# Tuning a minibinder against Cmr5

The target is the CRISPR type III-B/RAMP module-associated protein Cmr5 from Nostocales.

Target sequence: MTNWEEQQKEFKIQKGIRDAEDDLVIAIEERLNNQKSYGKLEDSQYRNLMHVADTTGSIAVIKNFLRYQLGRDKKWGEGKESLAEKIIDDIDDKLKQKALEIIEKSGCNETEKIEKIKPVWLELTRRYLSYGSRHLKYLNPSKSTSPSKTN

Starting binder: SPEEGLTMSQLLNNFFAYGMAIAALLKRLGNPELKARHKAVADHWDEIGDPTLEQLRDFVRQMREIAEELEAEAAAQ

This is the structural model for those sequences.
């Protein structure tokens, strides 16, 4: 019975994450579509964010990476309205709220909610960012032609 | 060297961890020479975009050396 209840909670959480996919795609595409909020951001620079997101267990590290890049140059934008800051805003607001909503619907008790919120929030963040990689490539079409094609 | 034998994933983690630590130390200490060296490594990384394993080891080594010099300066204060 207890093991069955845990399996049901996990199934609901995974379903909630899958059901959120459209919202995640819309959110990151809206940020990238605002091209005035950033500079000449290359696909490879976005993939660096993906590498950090995929290899850390910490949303704080993901946000610190974005702040580091924002402080280096203007490719991620400048100031409060920058792409980097708007992504941080989505992580802290939209994605966190979606994680809370998923957990509330899962049947978790208060102790389980505390334990499970961060993994769900991190998974939503990883998915959200991953959709941005494909969208940025769409916004920067012919940029994928590499110097190696001149050989 | 500490970078030999590390996976691509471990090297990527180290590169950005050193970068973030370097930025924090430079904000406290200033050091224009090390700031310029850090900028040069990071700019070169950005130009390449998708480094080979050997290139990534070299980038991580350069970042580690900058971080170690900044840590030594911090400890001397």
């Amino acid at each position: 019975m207890t093991n069955w209840e845990e399996q049901q909670k996990e199934f609901k959480i995974q379903k909630g994450i899958r059901d959120a996919e459209d919202d995640l795609v819309i959110a990151i595409e809206e940020r990238l579509n605002n091209q005035k909020s950033y500079g000449k951001l290359e696909d490879s620079q976005y993939r660096n964010l993906m590498h950090v997101a995929d290899t850390t267990g910490s949303i704080a590290v993901i946000k610190n990476f974005l702040r580091y890049q924002l402080g280096r140059d203007k490719k991620w934008g400048e100031g409060k309205e920058s792409l980097a800051e708007k992504i941080i805003d989505d992580i802290d607001d939209k994605l966190k709220q979606k994680a809370l909503e998923i957990i509330e619907k899962s049947g978790c008790n208060e102790t389980e909610k505390i334990e499970k919120i961060k993994p769900v929030w991190l998974e939503l963040t990883r998915r959200y960012l991953s959709y941005g990689s494909r969208h940025l490539k769409y916004l920067n079409p012919s940029k994928s032609t590499s110097p190696s094609k001149t050989n | 060297s500490p970078e030999e034998g590390l996976t691509m994933s471990q090297l990527l983690n180290n590169f950005f961890a050193y970068g973030m630590a370097i930025a924090a130390l430079l904000k406290r200490l200033g050091n224009p020479e090390l700031k310029a060296r850090h900028k040069a490594v990071a700019d070169h990384w950005d130009e390449i975009g998708d480094p080979t394993l050997e290139q990534l080891r070299d980038f991580v080594r350069q970042m580690r050396e900058i971080a170690e010099e900044l840590e030594a300066e911090a400890a001397a204060q």

All structures and binding effects here are predictions, not measurements, and may be mistaken.

## 1. D46→Q and G49→A

In the binder's second helix, D46 forms a salt bridge with target R72 and rests against Q45, close to the like-charged D73. Binder loop residue G49 grazes target S44.

The candidate comes out behind the starting design in the prediction, with no reliable placement on the target. Losing the salt bridge may cost more than easing the repulsion saves, though alanine could also contribute.

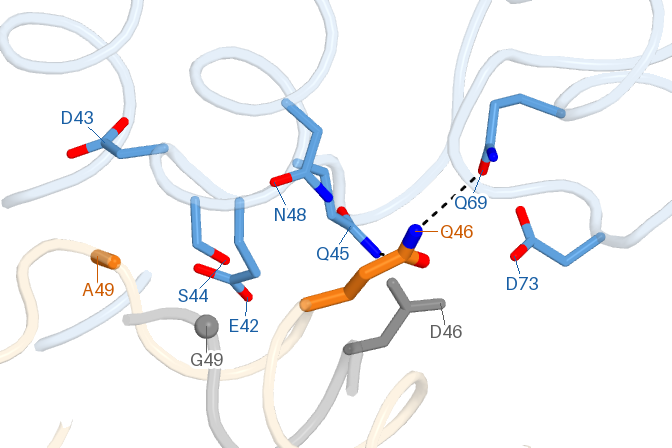
D46→Q and G49→A near target Q45, N48 and D73, with old side chains gray, new ones orange and target residues blue. Only one of the repeated predictions is pictured each time, with dashes for its possible hydrogen bonds; the description keeps to bonds found in a majority of the models.

## 2. F16→M and W45→H

F16, in the binder's first helix, lies against target N48, V52 and F65. W45, in the second, also meets N48.

The prediction is about level, so the starting design remains the current lead. M16 keeps the same partners, H45 only brushes N48, and the backbones of binder S9 and N13 gain hydrogen bonds to target H51. Flexible, nonpolar methionine seems an adequate substitute in this arrangement.

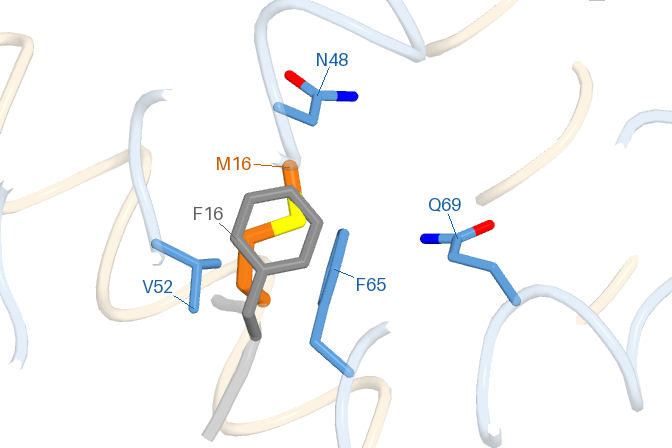
F16→M beside target N48, V52 and F65.

## 3. S9→E and M63→F

Binder S9, in the first helix, skims target T55, while M63, in the third, just reaches target Y68.

This pair comes out far ahead and becomes the current lead. The binder repositions: E9 meets target S58, F63 packs against Y68, N13 gains V61, and F16 gains V61 and N64. Binder L12 and A23 leave target H51 and Y68, respectively. Aromatic packing on Y68 plausibly helps, but neither mutation is tested alone.

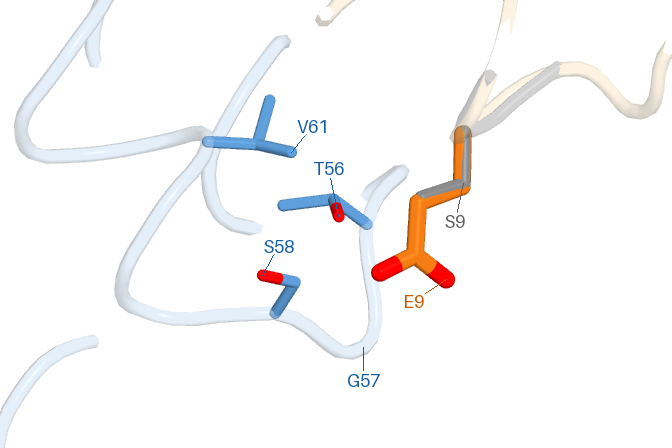
S9→E near target T56, G57 and S58, with the old binder laid onto the new pose.

## 4. F16→W and D46→N

Binder F16 now nestles among target V52, V61, N64, F65 and Y68. D46 pairs with target R72 and has a backbone hydrogen bond with N48.

The prediction puts this candidate far behind, without a dependable binding position. Tryptophan may be too bulky for the site, and neutral asparagine cannot preserve the salt bridge.

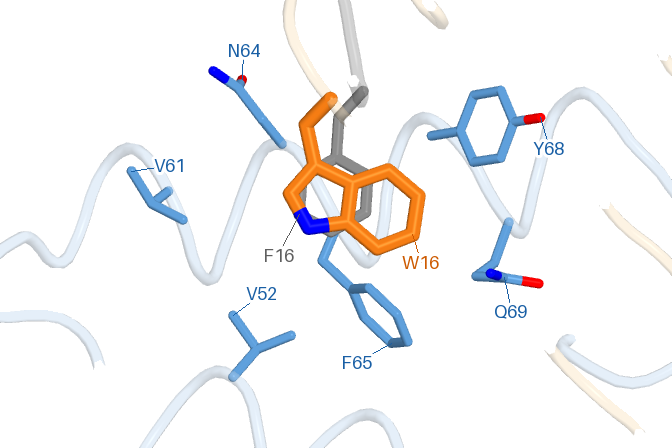
F16→W among target V52, V61, F65 and Y68.

## 5. M20→I and D43→N

M20, in the binder's first helix, contacts target N64, R67 and Y68. D43, in the second, makes another salt bridge to target R72.

The candidate comes out ahead, and both mutations carry forward. I20 keeps R67 and Y68, while N43 hydrogen-bonds to R72. A charge at position 43 appears dispensable, though these contacts do not explain the gain.

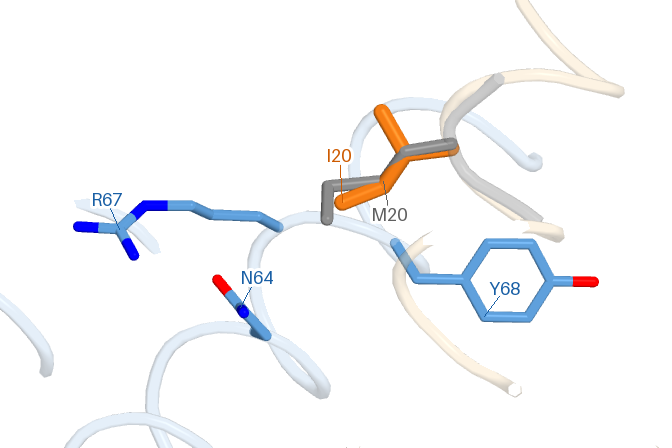
M20→I beside target N64, R67 and Y68.

## 6. G19→K and D46→E

First-helix G19 lightly touches target Y68, and binder D46 holds target N48 and R72.

This combination falls far behind, and its placement is uncertain. Lysine may crowd the space beside Y68. Glutamate keeps the negative charge, but its extra length could spoil the salt bridge's geometry.

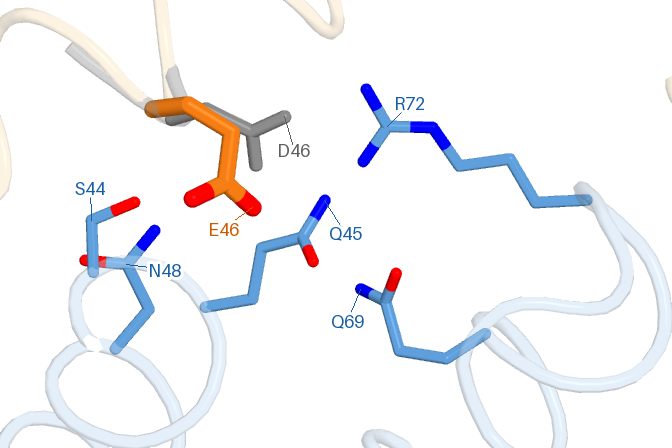
D46→E near target N48 and R72, overlaid on the earlier design's pose.

## 7. F16→M and D46→S

Binder F16 occupies the patch around target V52, V61 and F65, while D46 bridges to target R72.

The result lands far behind the current lead, with no trustworthy docking. Short, uncharged serine is a likely culprit. However, methionine was tolerated before the binder repositioned and may suit the site less now.

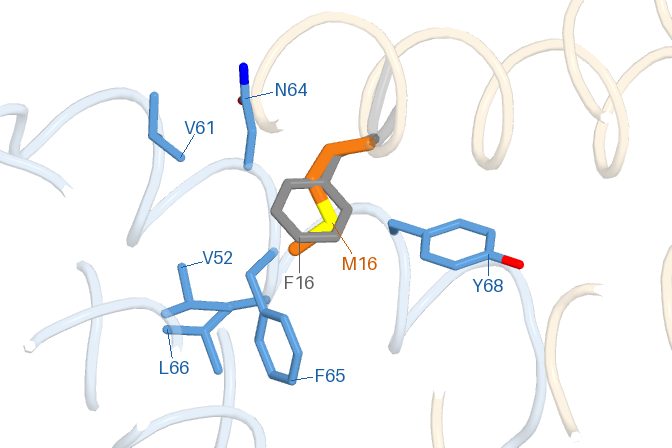
F16→M near target V52, V61 and F65, overlaid on the earlier design's pose.

## 8. F16→I and F63→L

Both binder rings touch target Y68, and F16 also reaches V52, V61, N64 and F65.

In the prediction, the pair trails far behind. I16 retains only N64 and F65, L63 has no lasting contact, and binder I20 loses target R67. Binder M8 and L12 gain packing around target H51, but this apparently cannot replace the broad surfaces of the rings.

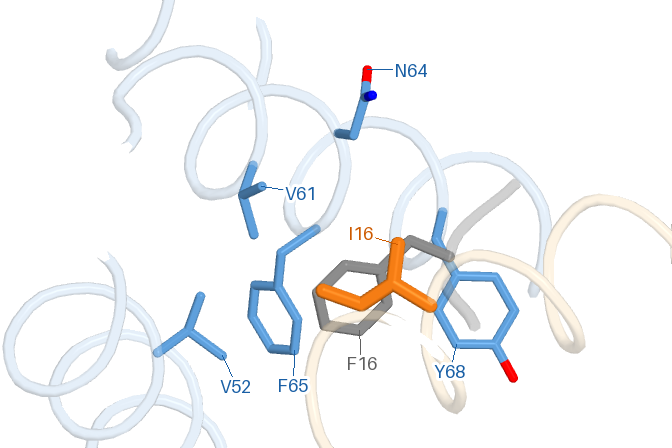
F16→I among target V52, V61, N64, F65 and Y68.

## 9. F16→W and H38→K

Binder F16 fills the target's largely nonpolar patch. H38, in the second helix, both hydrogen-bonds to target Y68 and leans against it.

The candidate comes out far behind, and no convincing complex emerges. Both tryptophan candidates share this result, consistent with crowding, although lysine may also fail to reproduce histidine's hold on Y68.

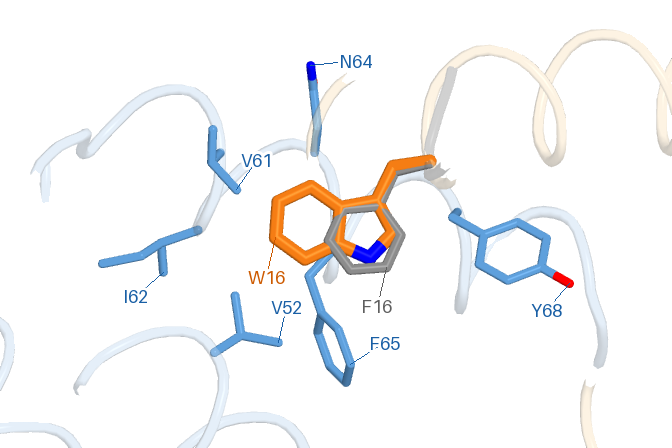
F16→W near target V61, F65 and Y68, overlaid on the earlier design's pose.

## 10. A23→V and H38→N

First-helix A23 sits against target G71, while binder H38 engages target Y68.

Together the mutations finish far behind. V23 still meets G71, but N38 makes no stable contact. The likely cost is the lost bonding and packing at Y68, which the smaller asparagine may be unable to reach.

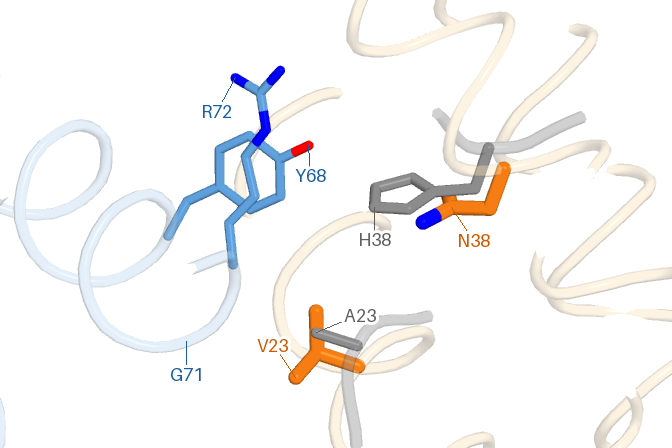
A23→V and H38→N near target Y68, G71 and R72.

## 11. M8→V and A23→E

Along the binder's first helix, M8 rests on target T55 and A23 on target G71.

The prediction places this candidate behind. V8 scarcely reaches T55, whereas E23 packs against target Y68, G71 and R72 and hydrogen-bonds to the R72 backbone. Lost methionine packing, or the cost of partly burying a charge, may outweigh the added contacts.

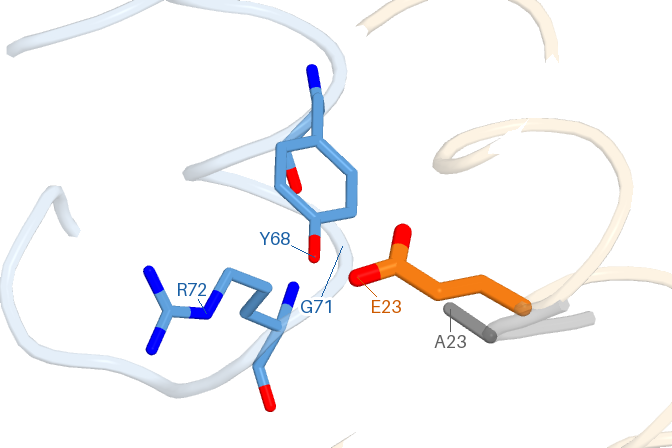
A23→E beside target Y68, G71 and R72.

## 12. Q10→E and A23→V

Binder Q10, in the first helix, has no consistent target partner. A23 touches target G71.

This candidate comes out far ahead and becomes the current lead. V23 contacts both Y68 and G71, suggesting that a little more nonpolar bulk fits well. E10 also lacks a partner, though its charge could matter indirectly. The result points to H38→N as the liability in candidate 10.

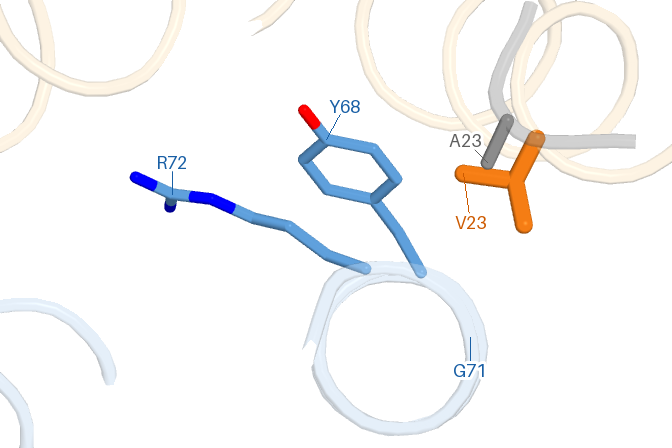
A23→V beside target Y68, G71 and R72.

## 13. F16→M and G19→V

Binder F16 spans the patch from target V52 to Y68, while G19 grazes Y68.

The pair ends up far behind. V19 packs against Y68, but the binder shifts: M16 keeps only target N64 and F65, and I20 loses N64, R67 and Y68. New contacts from binder M8, L12 and F15 do not compensate. Valine may wedge apart surfaces that glycine lets approach closely.

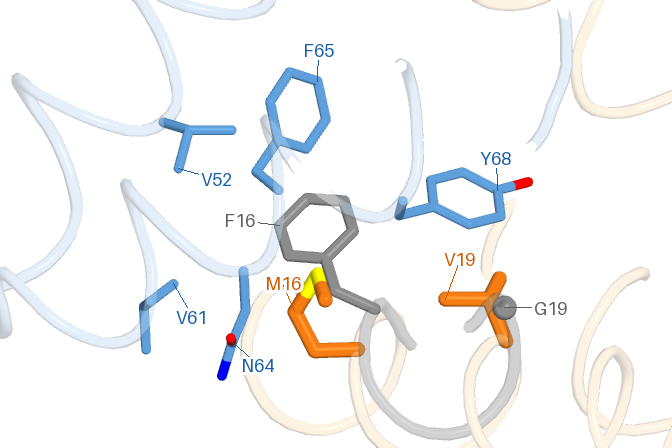
F16→M and G19→V near target N64, F65 and Y68.

## 14. E9→S and K39→D

Binder E9 now hydrogen-bonds to target T56 and the G57 backbone. Second-helix K39 has no persistent contact.

The candidate moves ahead, and both mutations are kept. S9 bonds to T56 and packs against it, and binder L12 gains target V52. Binder A42 loses its packing on target R72, and D50 its hydrogen bond to target H51. Compact serine may fit this loop better, or D39 may help through overall charge. Serine's return also hints that F63 drove candidate 3's gain.

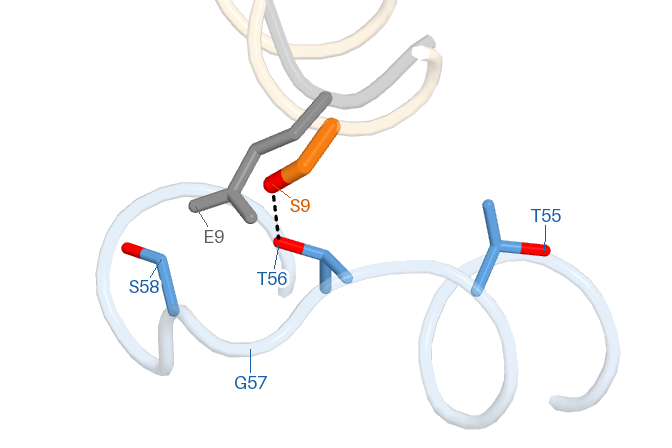
E9→S beside target T55, T56, G57 and S58.

## 15. F16→Y and A42→G

Binder F16 contacts target V52, V61, N64, F65 and Y68. Second-helix A42 only brushes target Y68 and R72.

This one comes out behind. Y16 loses V61, and binder W45 and S9 lose packing, although D46 gains a hydrogen bond to target Q69. The added hydroxyl may suit the nonpolar patch poorly, and glycine may loosen the helix.

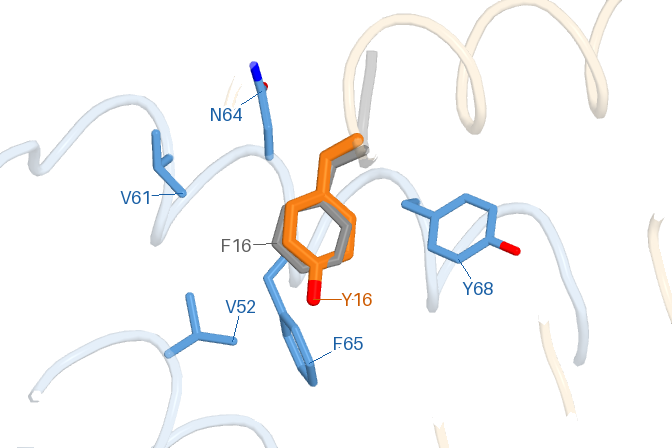
F16→Y among target V52, V61, F65 and Y68.

## 16. F16→V and G19→D

Binder F16 covers the patch around target F65, with G19 one turn away, just touching target Y68.

The prediction leaves this candidate far behind, with no well-defined placement. Valine probably underfills the patch, while aspartate may force a charge into a tight space.

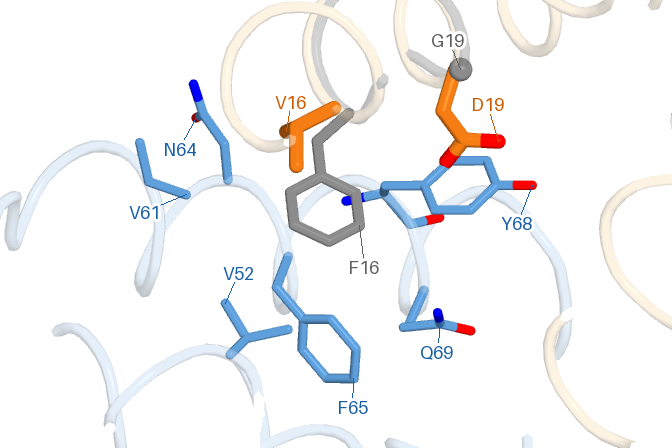
F16→V and G19→D near target V52, F65 and Y68, overlaid on the earlier design's pose.

## The final design

Candidate 14 is the best overall, far ahead of the start in the prediction and with a confidently modelled interface. It carries Q10→E, M20→I, A23→V, K39→D, D43→N and M63→F.

Final binder: SPEEGLTMSELLNNFFAYGIAIVALLKRLGNPELKARHDAVANHWDEIGDPTLEQLRDFVRQFREIAEELEAEAAAQ

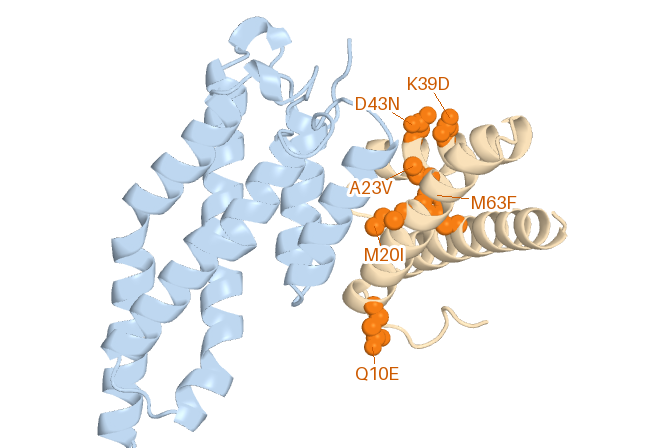
The final complex, with the target pale blue, the binder pale orange and side chains that differ from the start as orange spheres.

## What this target wants

The predictions favor phenylalanine at binder position 16, against target V52, V61, N64, F65 and Y68. Around target Y68, they favor an aromatic ring at binder 63, a hydrogen-bonding histidine at 38, branched nonpolar residues at 20 and 23, and glycine at 19.

Target R72 is best served by aspartate at binder 46, with neutral asparagine sufficient at 43. Binder W45 covers target N48, V52 and F65, nonpolar M8 and L12 meet target T55, and small, polar S9 bonds to target T56.

The predictions discourage replacing binder F16, H38, D46 or F63, enlarging G19, and possibly placing a charge at 23. Since every mutation comes paired with another, each of these preferences remains an inference.